User: What surface does this nanobody cover on its target, ubiquitin-related modifier 1 homolog from Ceratosolen solmsi marchali?

Target: MTECSDKLPLTIEFGGGVELLLYDKIKKHNISLPGDRIWTLGDLVLWLKNNMIKERCELFIQNDTVRPGILVLVNDADWELLGQTKYVLQPHDSVLFISTLHGG

Starting nanobody: QVQLVETGGGLVQAGGSLRLSCAASGNISNLIVMGWFRQAPGKQRELVAAITDEGIPEYADSVKGRFTISRDNTKGSVYLQMNSLKPEDTAVYYCAAVELTGDGPPKHYWGRGTQVTVSS

Predicted complex (target, then binder):
Amino acid sequence: MTECSDKLPLTIEFGGGVELLLYDKIKKHNISLPGDRIWTLGDLVLWLKNNMIKERCELFIQNDTVRPGILVLVNDADWELLGQTKYVLQPHDSVLFISTLHGG
Amino acid sequence: QVQLVETGGGLVQAGGSLRLSCAASGNISNLIVMGWFRQAPGKQRELVAAITDEGIPEYADSVKGRFTISRDNTKGSVYLQMNSLKPEDTAVYYCAAVELTGDGPPKHYWGRGTQVTVSS
């Protein structure tokens, strides 16, 4: 079995109802992006919009970033600690998008 | 537009060190990420290290603890200090940058590459 370093394998998870916007409505996805370019988290969000979001993309994306009220974790760390949309994805990163409860 | 030029490659013995430099020219005000890729013979290009304009670095597992990326936003330069070099680090090293362009998708730029050869 040959080692493959030309791909960027990622685990993408959706929760809190965000998965309902997807074509397949599945929470957890294993995807492989081309590994021969920089992928920022912002690039990933745009890719998800164009490839996995079926409808109502404004409930996921606002102003070219993740909609406020959606928590973003990379390997269990809040993306704000990692530079938000500027974070550079690494092979086997786990990215979680969860709509949070809003109290009034 | 942005142009990237790498310097600092060369031949070094295993266990040695090299420092790569990459200078960006043109409209450098919105380079949100700069970094380094490498391509060994017969292999695909792979990420080595990247650093945000806020100074947050990321490294490939294969270089952690041996390589250090740094950046001078004023000059539009990014640097890669490579220590404890191994023959497996032999590759052409490419500078890369990401420009945030406002309403469009980010633009990605590549340098022409600089050869690093590590002899045993």
């Amino acid at each position: 079995m040959t080692e493959c370093s030309d791909k960027l394998p990622l685990t993408i998870e959706f929760g809190g109802g965000v998965e309902l916007l997807l074509y397949d409505k599945i929470k957890k996805h294993n995807i492989s992006l081309p590994g021969d370019r920089i992928w920022t988290l912002g690039d990933l969000v745009l890719w998800l919009k164009n490839n996995m979001i079926k409808e109502r993309c404004e409930l996921f994306i606002q102003n070219d970033t993740v909609r406020p009220g959606i928590l973003v974790l990379v390997n269990d760390a809040d993306w704000e600690l990692l530079g938000q949309t500027k974070y550079v994805l690494q092979p086997h990163d786990s990215v979680l998008f969860i709509s949070t409860l809003h109290g009034g | 537009q942005v142009q990237l030029v790498e310097t600092g490659g060369g031949l070094v013995q295993a266990g040695g060190s090299l420092r790569l430099s990459c200078a960006a020219s043109g409209n450098i005000s919105n380079l949100i990420v700069m970094g380094w890729f490498r391509q060994a013979p017969g292999k695909q290009r792979e990420l080595v290290a990247a650093i945000t304009d806020e100074g947050i670095p990321e490294y490939a597992d294969s270089v952690k603890g041996r390589f250090t990326i740094s950046r001078d936003n004023t000059k539009g330069s990014v640097y890669l200090q490579m220590n404890s070099l191994k023959p497996e680090d032999t590759a052409v090293y490419y500078c890369a940058a990401v420009e945030l362009t406002g309403d469009g998708p980010p633009k990605h730029y590549w340098g022409r590459g600089t050869q690093v050869t590590v002899s045993s």

Model: Mainly two loops. The binder's CDR3 and nearby framework lie against target residues D36 to I38, while CDR1 and CDR2 meet target residues K86 to V88. Numbering is sequential along each chain, not an antibody scheme. Every structure and outcome here is a computed prediction, not a laboratory measurement.

User: The first trial changes the binder's E to Q at position 58 and T to L at position 101. Would it bind more weakly or more strongly?

Model: Far more strongly, by prediction, so this becomes the parent sequence, the base for further edits. In CDR2, E58 rested against target Y87; Q58 also meets target V88 and hydrogen bonds to its backbone. Position 101, in CDR3, has no steady contact before or after. Other contacts shift too, and neither edit can be credited alone.

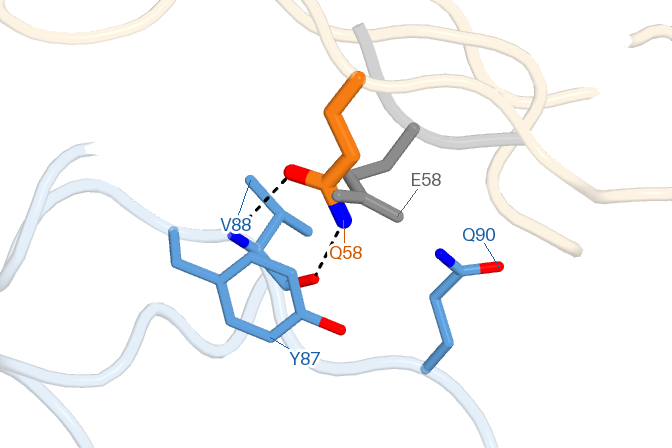
E to Q at position 58, with the old side chain gray, the new one orange, and target Y87, V88 and Q90 blue. In every panel, a dashed line is a polar contact in that particular model; the text goes by what most predictions agree on, which may be fewer bonds.

User: Does H to N at position 108 compromise recognition of the target?

Model: No, predicted recognition improves, and the edit joins the parent sequence. In CDR3, H108 hydrogen bonded to target R37 and D43. N108 bonds instead to the backbone of target I38, a residue both lie against. The smaller amide may fit better beside that backbone.

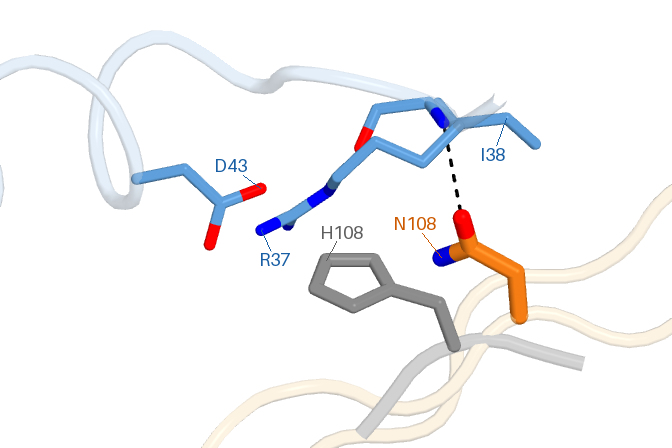
H to N at position 108, with target R37, I38 and D43.

User: Pick the word for binding with E to Q at position 54: stronger or weaker?

Model: Neither; it is modelled as about equal, so the parent sequence stays. Both side chains only graze target K86, suggesting this charge contributes little.

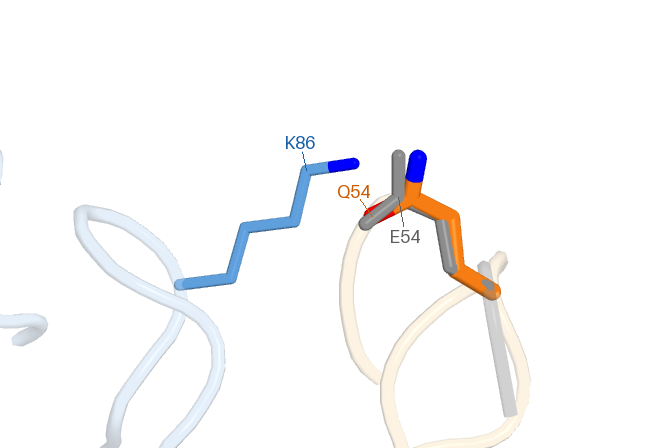
E to Q at position 54, with target K86.

User: Would T to V at position 52, with Q to T at position 58, weaken or strengthen binding?

Model: Weaken it greatly, the prediction says, and the pair is dropped. T52 lay against target K86, and Q58 against target Y87 and V88. The variant cannot be placed reliably on the target, so contacts cannot explain the loss or assign blame.

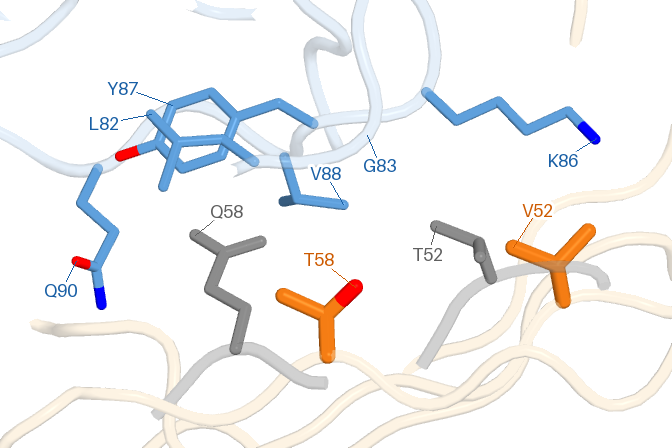
T to V at position 52 and Q to T at position 58, with target L82, G83, K86, Y87, V88 and Q90.

User: Does D to N at position 103 compromise recognition?

Model: No, computed recognition is about unchanged, and D103 stays. This CDR3 aspartate sits near the like-charged target D64, which asparagine merely brushes. Removing the possible repulsion brings no evident benefit.

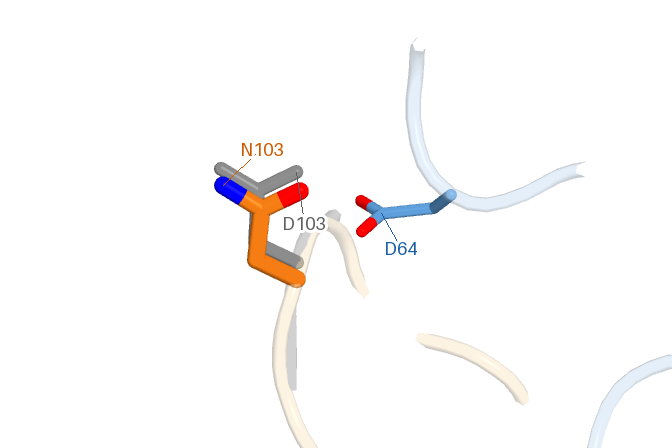
D to N at position 103, with target D64.

User: Stronger or weaker for V to F at position 33?

Model: Weaker, as predicted, so V33 stays. In CDR1, valine touches target K86, whereas phenylalanine meets target I38 and V88. Those hydrophobic partners look suitable, but the bulky ring may disturb how the binder sits.

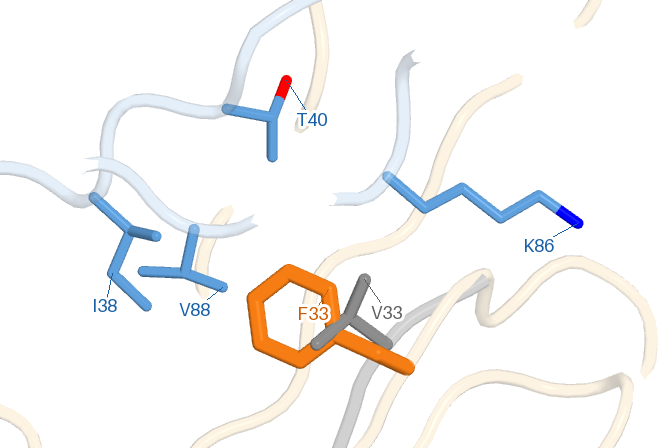
V to F at position 33, with target I38, T40, K86 and V88.

User: Would P to T at position 106 bind more weakly than the parent sequence, or more strongly?

Model: More strongly is the expectation, and the edit is carried forward. Proline hardly reached target D43. Threonine nestles against it and hydrogen bonds to target R37 and D43 through both backbone and side chain, while binder P105 gains contact with target L46. Proline lacks a hydroxyl and a backbone NH, so supplying them plausibly suits this charged patch.

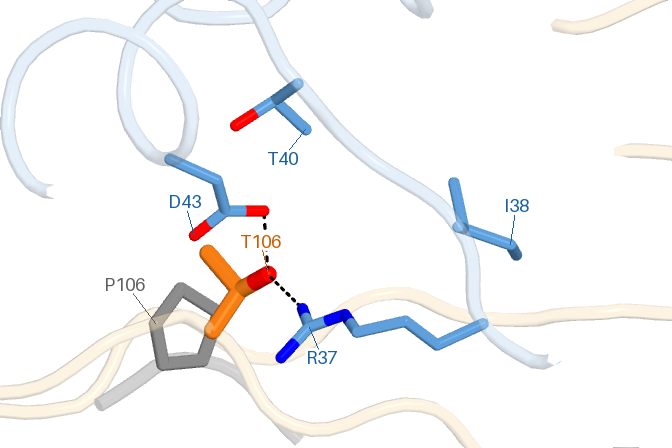
P to T at position 106, with target R37, I38, T40 and D43.

User: Does E to D at position 54 impair recognition?

Model: No, it is predicted to be unaffected, and E54 stays. The shorter acid, like the longer one, only skims target K86.

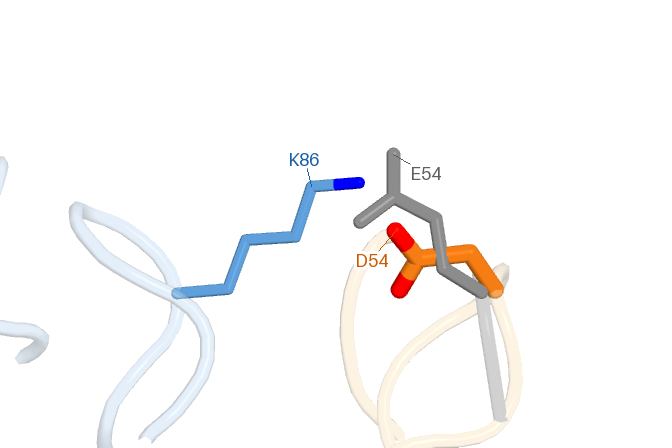
E to D at position 54, with target K86.

User: Which describes I to L at position 56: stronger or weaker?

Model: Neither; computed binding is about equal, and I56 stays. Isoleucine sits at the fringe of target L81, L82 and G83. Leucine settles against L82, but that hydrophobic contact apparently adds little.

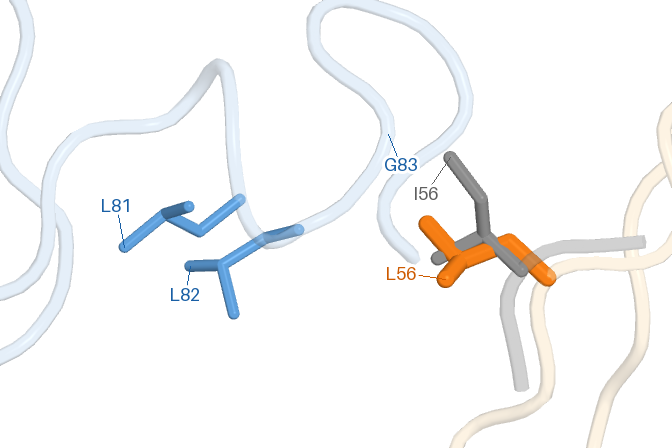
I to L at position 56, with target L81, L82 and G83.

User: Would I to K at position 56 weaken or strengthen binding?

Model: Probably neither; the predictions are roughly equal, so the edit is not kept. Lysine leans on target L82 and hydrogen bonds to the backbone of target L81. The cost of taking water from its charge may offset that bond.

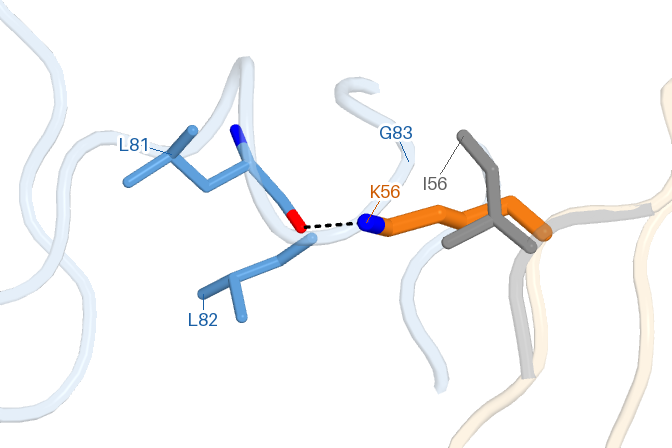
I to K at position 56, with target L81, L82 and G83.

User: Does E to V at position 54 compromise recognition?

Model: No, modelled recognition holds level, and the parent sequence stands. Valine also scarcely reaches target K86. With acid, amide and hydrophobic side chains faring alike, this position seems peripheral.

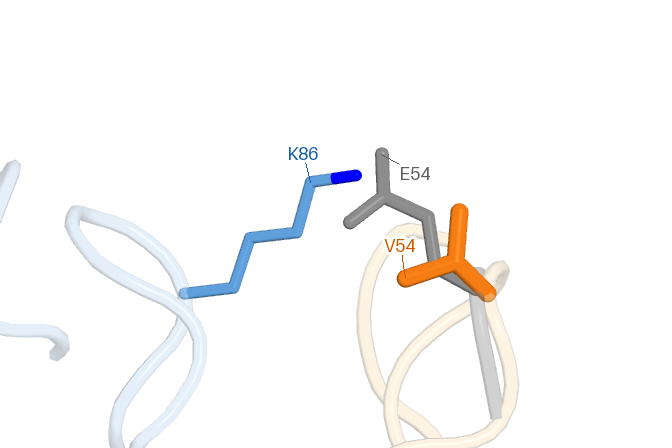
E to V at position 54, with target K86.

User: Stronger or weaker for I to K at position 32 together with N to H at position 108?

Model: Much weaker in the prediction, and neither edit is kept. K32 contacts target K86 as isoleucine did, but brings two positive charges together. H108 touches target R37 and I38 without the bond to I38's backbone, and binder T106 loses its bonds to target R37. Histidine's earlier showing suggests it contributes, though charge repulsion may too.

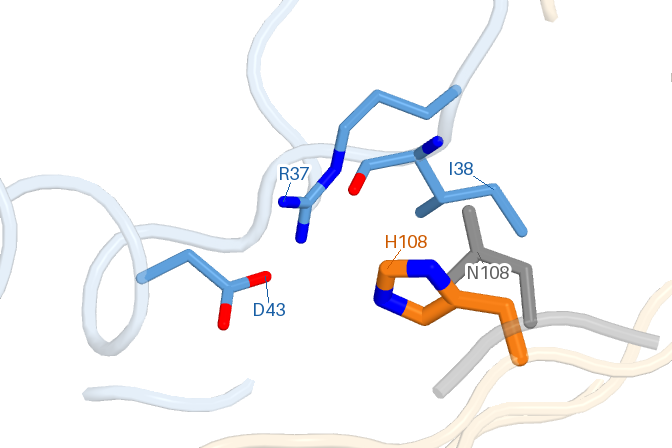
N to H at position 108, with target R37, I38 and D43.

User: Would Q to I at position 58 bind more weakly or more strongly?

Model: Probably neither; predicted binding is similar, and Q58 stays. Isoleucine still covers target Y87 and V88 but cannot make the backbone hydrogen bond. New contacts from binder V33 and A50 to target V88 may compensate.

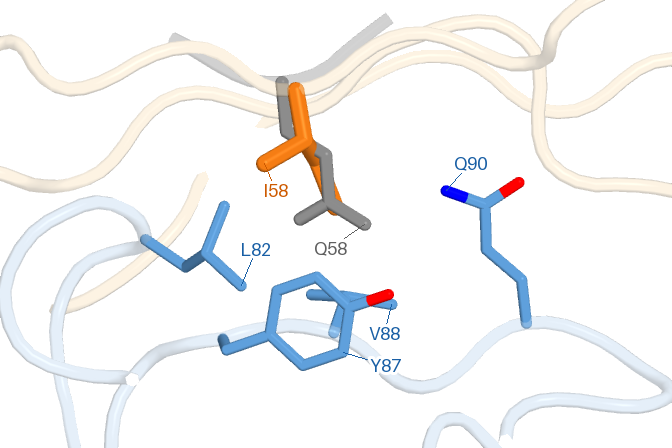
Q to I at position 58, with target L82, Y87, V88 and Q90.

User: Does Q to E at position 58 harm recognition?

Model: No, it is computed to be about the same, and Q58 remains. Glutamate keeps glutamine's contacts and adds a hydrogen bond to target Q90. Since this restores the starting residue, the first trial's gain may involve L101 or depend on the surrounding sequence; the contacts do not settle it.

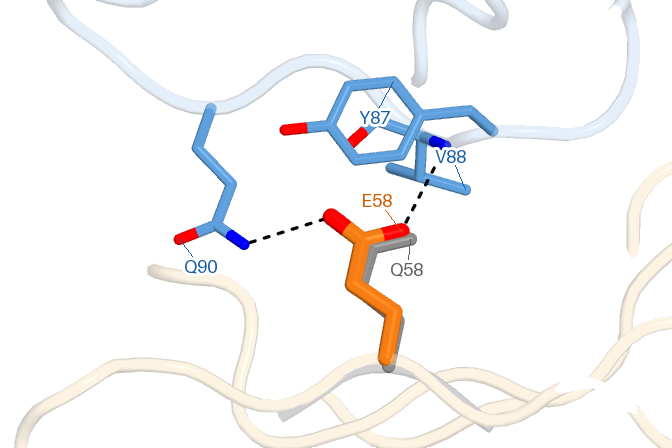
Q to E at position 58, with target Y87, V88 and Q90.

User: Pick the word for V to Y at position 98: stronger or weaker?

Model: Weaker, by prediction, so V98 stays. Valine rests on target I38; tyrosine also reaches target T40 and D43, hydrogen bonding to both. However, binder T106 loses its backbone bonds to target R37 and D43, and binder P105 leaves target L46. The large ring probably displaces a better CDR3 arrangement.

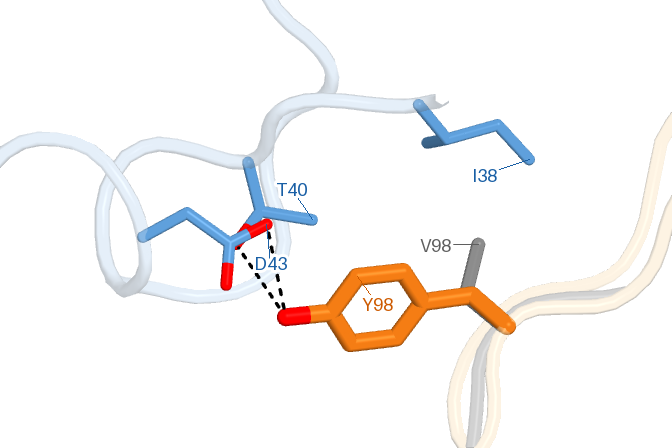
V to Y at position 98, with target I38, T40 and D43.

User: Would T to V at position 52 alone weaken or strengthen binding?

Model: Probably neither; it is modelled as roughly equal, and T52 stays. The similarly shaped side chains both lie against target K86. The earlier paired loss therefore likely arose from threonine at position 58, or from the combination.

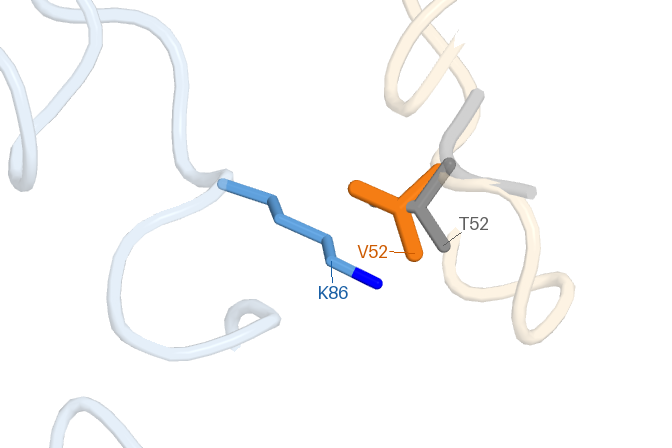
T to V at position 52, with target K86.

User: Which design is best overall, and what does this target want?

Model: The best carries Q58, L101, T106 and N108. It is predicted to bind far better than the start, with a confidently modelled interface.

Its sequence: QVQLVETGGGLVQAGGSLRLSCAASGNISNLIVMGWFRQAPGKQRELVAAITDEGIPQYADSVKGRFTISRDNTKGSVYLQMNSLKPEDTAVYYCAAVELLGDGPTKNYWGRGTQVTVSS

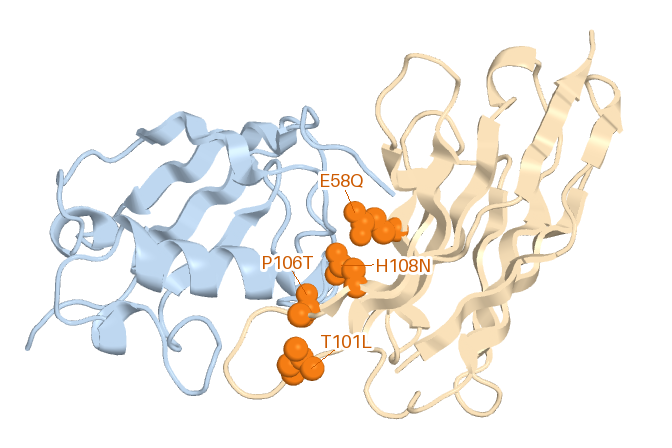
The final complex, with the target pale blue, the binder pale orange and side chains that differ from the start as orange spheres.

The predictions favor small polar side chains at two CDR3 positions: threonine at 106, bonding to target R37 and D43, and asparagine at 108, bonding to the backbone of target I38. Hydrophobic binder residues F37, V98 and W110 surround that isoleucine. On the other loop, binder I32, V33 and T52 flank target K86, and binder D53 forms a salt bridge with it. Binder position 58 covers target Y87 and V88 about equally well as glutamine, glutamate or isoleucine, while edits at 54, 56 and 103 make little difference.

The predictions favor compact valine over the aromatic rings tried at binder positions 33 and 98, and asparagine over histidine at 108. Lysine at 32 and threonine at 58 also merit caution, though each appears only in a paired edit.